Q: What is the target?

A: A MerR family transcriptional regulator from Lachnospiraceae, possibly just one domain of it. The site is mostly helical, with some strand and loop, and mixes arginines with aromatic and small polar residues.

Q: The target sequence is: MKLNVLETSKKLNMSPHTIRYYTNVGLVPSLEYDEHGNRVFDGDDLNWLLCARFLRESGMPVAQVKHYFSLCQQGDSTIQERFDILLKLQEQTEGELKQIQRRADCINNKIEHCRRILARQIPDDCNPIYWPADSLN

The starting design, a minibinder, is: DELEEEVKELYRAGGDENEEISEEEYEAVQQELSELGKMDLPEVIFFKFNLERLIKKKEKNLKTEKDREYYKNAKKYLKEVKKTIKELKKEEQ

Backbone model:
Amino acid sequence: MKLNVLETSKKLNMSPHTIRYYTNVGLVPSLEYDEHGNRVFDGDDLNWLLCARFLRESGMPVAQVKHYFSLCQQGDSTIQERFDILLKLQEQTEGELKQIQRRADCINNKIEHCRRILARQIPDDCNPIYWPADSLN
Amino acid sequence: DELEEEVKELYRAGGDENEEISEEEYEAVQQELSELGKMDLPEVIFFKFNLERLIKKKEKNLKTEKDREYYKNAKKYLKEVKKTIKELKKEEQ
Repeated sequence: MKLNVLETSKKLNMSPHTIRYYTNVGLVPSLEYDEHGNRVFDGDDLNWLLCARFLRESGMPVAQVKHYFSLCQQGDSTIQERFDILLKLQEQTEGELKQIQRRADCINNKIEHCRRILARQIPDDCNPIYWPADSLN
Repeated sequence: DELEEEVKELYRAGGDENEEISEEEYEAVQQELSELGKMDLPEVIFFKFNLERLIKKKEKNLKTEKDREYYKNAKKYLKEVKKTIKELKKEEQ
């Protein structure tokens, strides 16, 4: 069974824009067009789209996804290489998580400080209008 | 600039300009706009070209109130997309 862009969008819950972009940048290697120039997708194409969405949403740039897919097409001989690519993505993602956690900790501390100000336990000391003007000298 | 021309050629090569557009694709634009923050610069530029196509097609066939709503919304969204492109270009410099 072959699907057009809209049918594929509904089946995968993937926006028409994303489908058009992924196909145009080459993330569906087996993509075909009908006699009228419309894209037609089979089950293998849908699998490529699902995998592309996963890798892209995980932060992998298009060029890396294309490379990863070329390794996929070579079969079992590239399993280690593909694993190494995913490990690098994991390291990248874990680094981003640490940065977000640090920012969350900072704002949590700010909120707890502001709660104490609201409760009148401490003065409004993080308001720059109350800071000394000549603090560097 | 060179990236915009590259994405334009990519858009044309896919044949999107010749494909029929369903009303469901117009309806999807609002959701797609909410996902701009997940798109890199080439993807947002590609979205701009597709949105321009949607506007052009609807502009030639404004028969119902729904057609006029789609057209009005798409033009509004195009302004937001162009603003996002400018901001992303600043970040890459």

Where do the answers come from?

A: All structures and effects on binding are computed, not measured. Each design is compared with its parent, the best design so far.

Q: Binder Glu25 packs against target Pro16 and forms a salt bridge with Arg20, while binder Asp40 pairs with target Arg56. How does predicted affinity change with E25D and D40E?

A: It rises, and this design becomes the parent. Asp25 keeps the Arg20 bridge. Glu40 trades Arg56 for packing on target Pro61 and a hydrogen bond to the Val62 backbone, probably through its longer reach. Either substitution could be responsible.

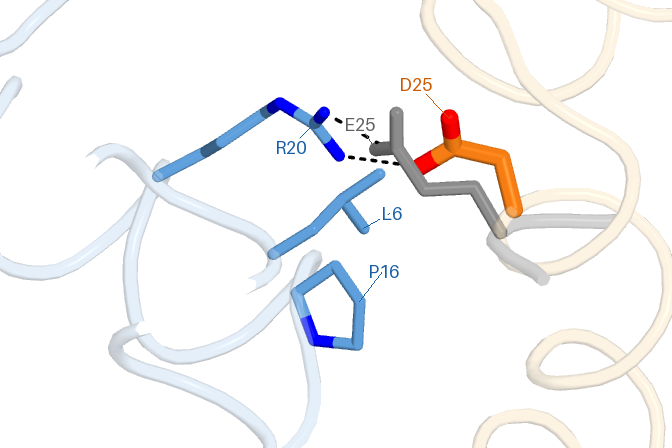
E25D beside target Leu6, Pro16 and Arg20, with the old side chain gray, the new one orange and target residues blue. The close-ups each come from a single predicted structure, whose polar contacts are dashed; only those that persist from model to model count as bonds in the text.

Q: Binder Glu20 grazes target Asn38, and Glu40 meets Pro61 and Val62. Is E20Q with E40Q a predicted upgrade or downgrade?

A: A large downgrade. Gln20 still grazes Asn38, but Gln40 loses both partners and only brushes target Arg56. A charged carboxylate may hold that backbone better than a neutral amide.

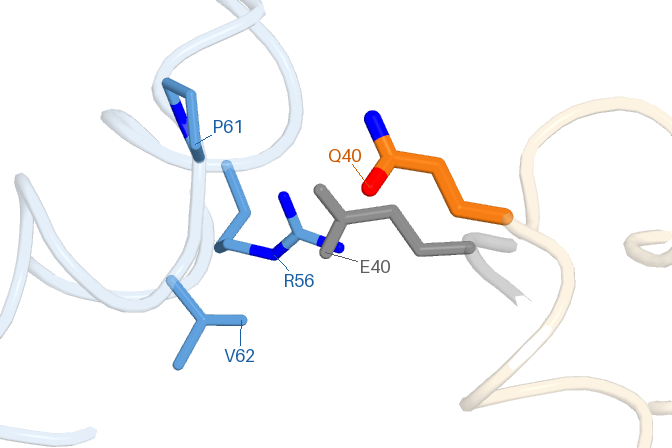
E40Q with target Arg56, Pro61 and Val62.

Q: Binder Glu32, in helix 2, meets target Ser15 and the His17 backbone. Glu43, in helix 3, contacts target His17, Tyr21 and Arg56. What would E32M and E43S do to the interaction?

A: They are predicted to weaken it greatly, leaving no reliable binding arrangement. Methionine is a poor hydrogen-bond partner and serine cannot form a salt bridge, so both may contribute.

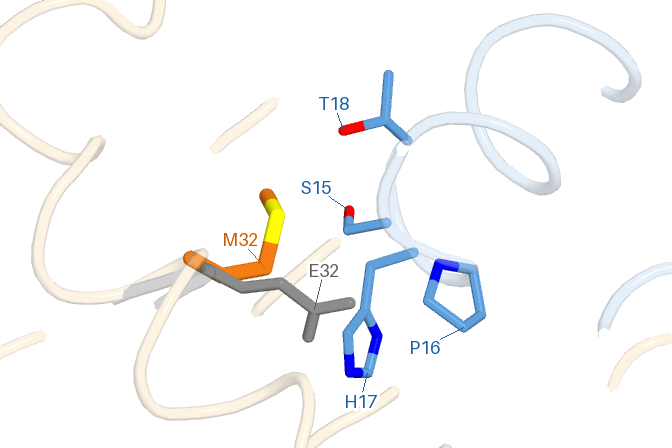
E32M with target Ser15, Pro16, His17 and Thr18.

Q: Binder Phe46, in helix 3, rests against target Arg20, Tyr21 and Asn24. Describe the predicted effect of F46T together with E32D, at the Ser15 and His17 contact.

A: Predicted affinity falls. Asp32 packs on target Pro16 and His17 and hydrogen-bonds to the latter, while Thr46 touches only His17. Binder Asp25 also loses Arg20. Threonine is probably too small to replace the ring.

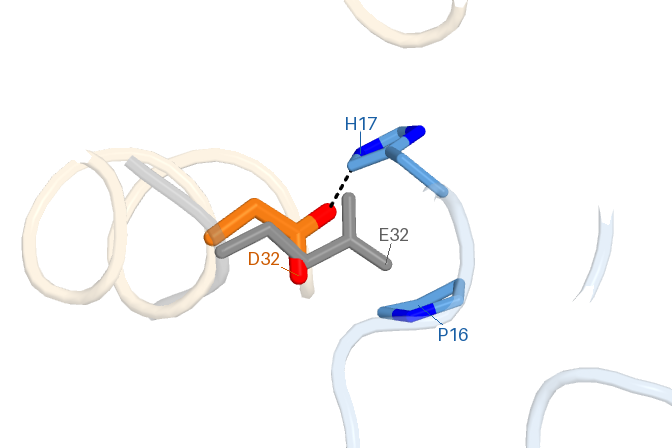
E32D with target Pro16 and His17, the old binder overlaid on the new pose.

Q: Binder Glu19, in a loop, bridges target Arg20 and Arg39, and Glu35 skims target Ser15 and Thr18. Are E19M and E35Q an expected upgrade or downgrade?

A: A downgrade. Met19 only brushes Arg20, Gln35 has no lasting contact, and binder Gly14 loses its backbone bonds to target Tyr33 and Arg39. Giving up the salt bridges without gaining packing may explain it.

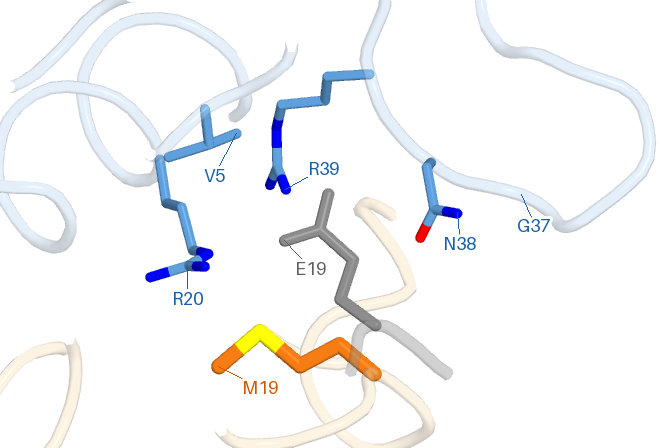
E19M with target Val5, Arg20, Gly37, Asn38 and Arg39.

Q: Binder Ala13 has no regular partner, and Phe46 covers target Arg20, Tyr21 and Asn24. How would A13F and F46R affect binding?

A: It is expected to weaken sharply, and no dependable complex emerges. Arginine at 46 would plausibly repel target Arg20, though Phe13 could also interfere.

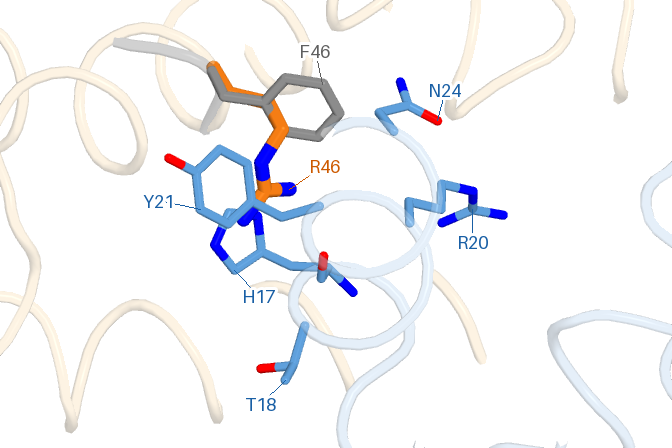
F46R overlaid on the parent's pose, with target His17, Thr18, Arg20, Tyr21 and Asn24.

Q: What happens to predicted affinity with E35L and E43L, replacing the light touch on target Ser15 and Thr18 and the contacts with His17, Tyr21 and Arg56?

A: It falls steeply, with the binder's placement uncertain. Leucine cannot pair with Arg56, which makes position 43 the likelier cause.

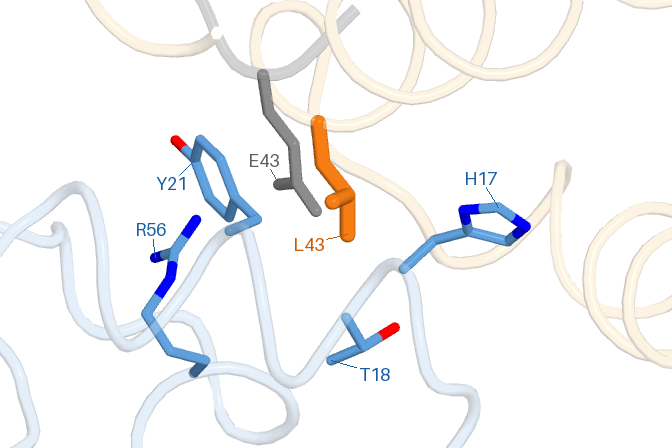
E43L with target His17, Thr18, Tyr21 and Arg56.

Q: Binder Pro42 grazes target Tyr21, which Phe46 packs against. Upgrade or downgrade for P42Y with F46V?

A: A large predicted downgrade, with no trustworthy pose. Valine probably covers too little of the patch, and tyrosine may crowd the start of helix 3.

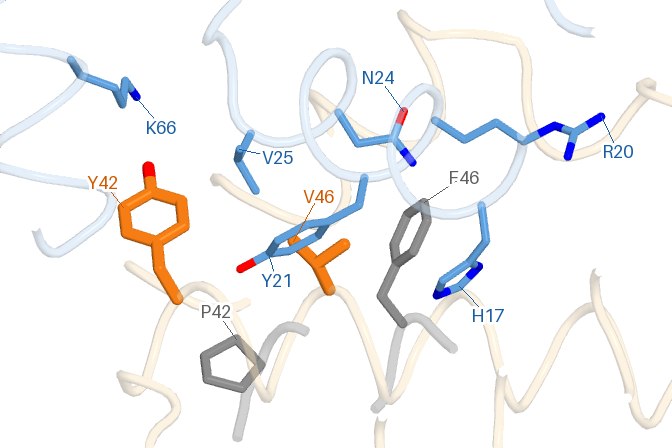
F46V and P42Y with target His17, Arg20, Tyr21, Asn24, Val25 and Lys66.

Q: Binder Gly15 makes no consistent contact, and Glu40 reaches target Pro61 and Val62. How would G15H and E40A change the interaction?

A: They would weaken it, the prediction says. His15 packs on target Tyr33, but Ala40 has no partner and binder Gly14 loses its bond to Arg39. The new packing apparently cannot cover those losses.

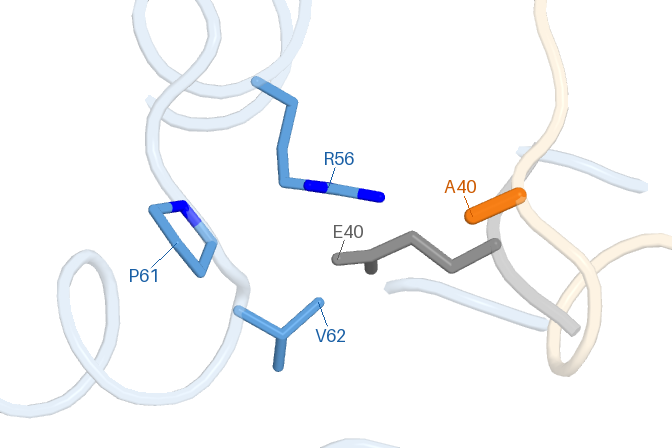
E40A with target Arg56, Pro61 and Val62.

Q: Binder Glu32 and Glu43 both hydrogen-bond to target His17. Describe the change in predicted affinity with E32I and E43P.

A: It drops a long way, and the binder finds no convincing position. Both polar contacts are removed, and proline may also distort helix 3.

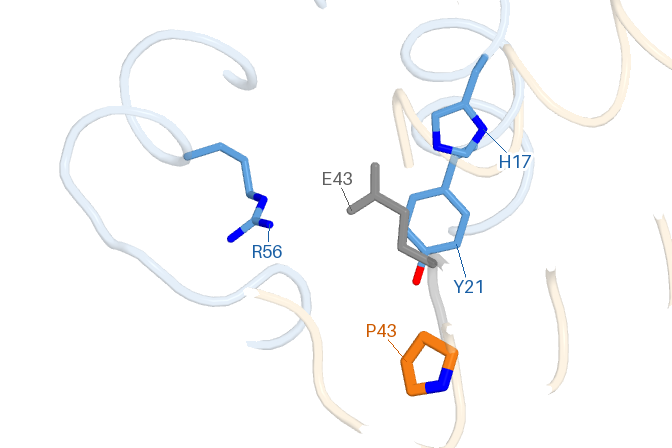
E43P overlaid on the parent's pose, with target His17, Tyr21 and Arg56.

Q: Binder Met39, in a loop, leans on target His17, while Asn50, in helix 3, has no stable partner. Do M39K and N50E make a predicted upgrade or downgrade?

A: An upgrade, and this design is the new parent. Lys39 only skims target Thr18 and Arg56, but Glu50 hydrogen-bonds to His17 and forms a salt bridge with Arg20. Binder Glu32 now bonds to Ser15 and Thr18, and both it and Glu43 give up their His17 bonds. The added acid seems the likelier source of the gain, though it is not tested alone.

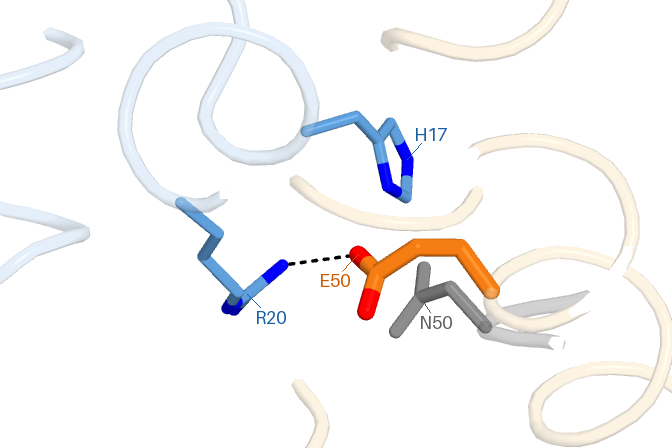
N50E with target His17 and Arg20.

Q: Binder Glu40 now contacts target Arg56 as well as Pro61 and Val62, and Glu50 holds His17 and Arg20. What would E40L and E50D do?

A: They would greatly weaken the modelled interaction, leaving no credible pose. Leucine lacks the carboxylate, and aspartate may be too short to serve both partners.

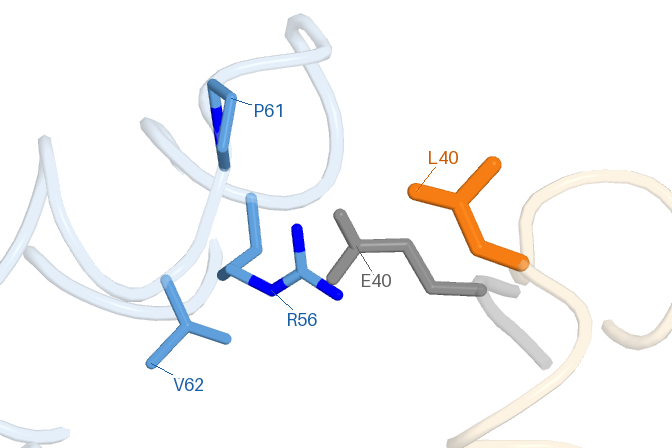
E40L with target Arg56, Pro61 and Val62.

Q: Binder Glu32 bonds to target Ser15 and Thr18, and Lys83, in helix 4, has no regular contact. How does predicted affinity respond to E32D and K83E?

A: It holds about steady, so the parent stays. Asp32 keeps hydrogen bonds to both residues, though not to the Thr18 backbone, and Glu83 remains unengaged. A shorter acid seems to suffice, suggesting that F46T drove the earlier loss, albeit in a different parent.

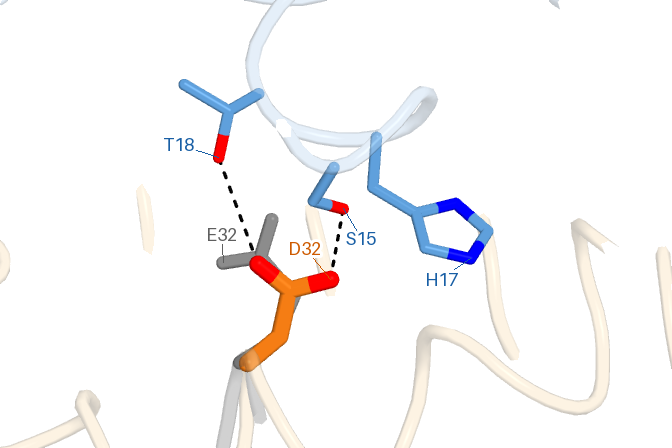
E32D with target Ser15, His17 and Thr18.

Q: The backbone of binder Gly14 bonds to target Arg39, and Glu43 meets Tyr21 and Arg56. Is G14R with E43L an upgrade or a downgrade?

A: A large predicted downgrade, and the complex is no longer well defined. Leucine again removes the Arg56 bridge, while Arg14 may bring positive charge too near Arg39.

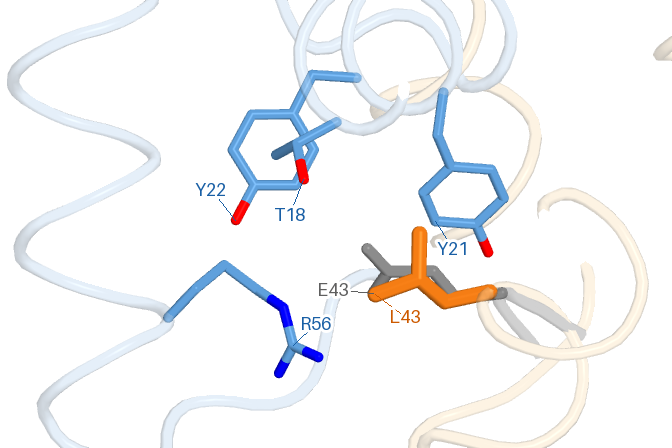
E43L overlaid on the parent's pose, with target Thr18, Tyr21, Tyr22 and Arg56.

Q: Binder Glu19 pairs with target Arg20 and Arg39, and Asp25 contacts His17 and Arg20. How would E19W and D25E change the interaction?

A: The prediction is little change, and the parent is kept. Trp19 packs on target Val5 and both arginines. Glu25 keeps the Arg20 bridge and adds packing on Leu6 and Pro16. A broad ring against the arginines may offset the lost charge, as methionine apparently does not.

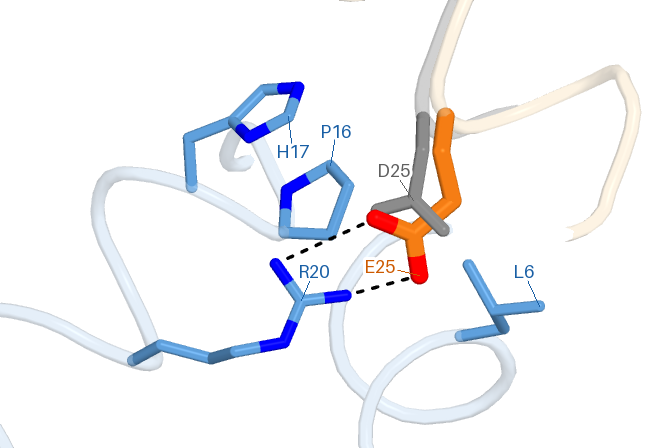
D25E with target Leu6, Pro16, His17 and Arg20.

Q: Binder Ala28 sits against target Pro16, and Glu32 bonds to Ser15 and Thr18. Describe the predicted effect of A28V and E32Q.

A: Predicted affinity falls sharply. Val28 still packs on Pro16, and Gln32 keeps Ser15 but loses Thr18. Lost charge or added bulk may matter, but these modest contact changes do not explain so large a drop.

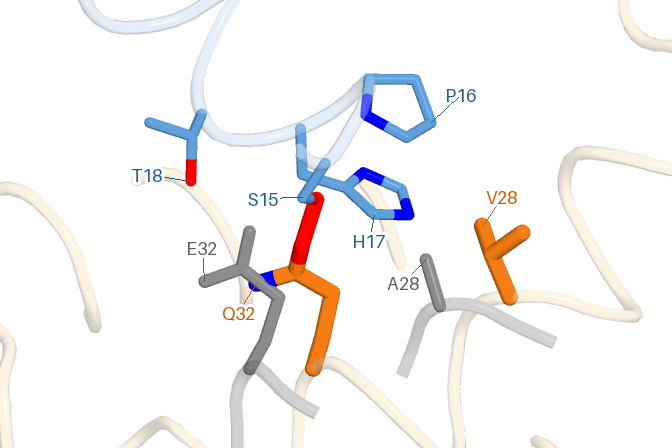
E32Q and A28V with target Ser15, Pro16, His17 and Thr18.

Q: Which design comes out best?

A: The one carrying E25D, M39K, D40E and N50E. Its interface is confidently modelled, and it is predicted to bind better than the start.

Its sequence is: DELEEEVKELYRAGGDENEEISEEDYEAVQQELSELGKKELPEVIFFKFELERLIKKKEKNLKTEKDREYYKNAKKYLKEVKKTIKELKKEEQ

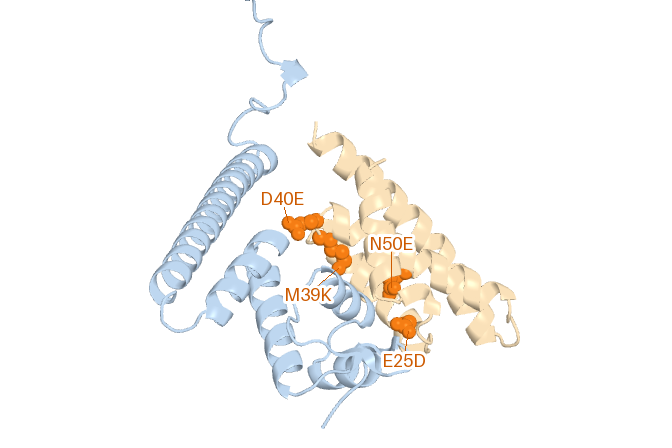
The final complex, with the target pale blue, the binder pale orange and side chains that differ from the start as orange spheres.

Q: What does this target want from a binder?

A: The predictions favor acids facing its arginines and hydrogen-bond donors, alongside aromatic packing. On the binder, that means glutamate at 40 for Arg56 and the Val62 backbone, at 43 for Arg56, and at 50 for His17 and Arg20. Either acid appears to work at 25, facing Arg20, and at 32, facing Ser15 and Thr18. Position 19 accepts glutamate or, with Glu25, tryptophan.

Phe46 covers target Arg20, Tyr21 and Asn24. Binder Leu10, Ala28 and Phe47 add packing, and Gly14 and Asp16 engage target Arg39.

Because substitutions come in pairs, individual roles are inferred. Still, the predictions argue against neutral residues at 32, 40 and 43, and against small or positively charged ones at 46.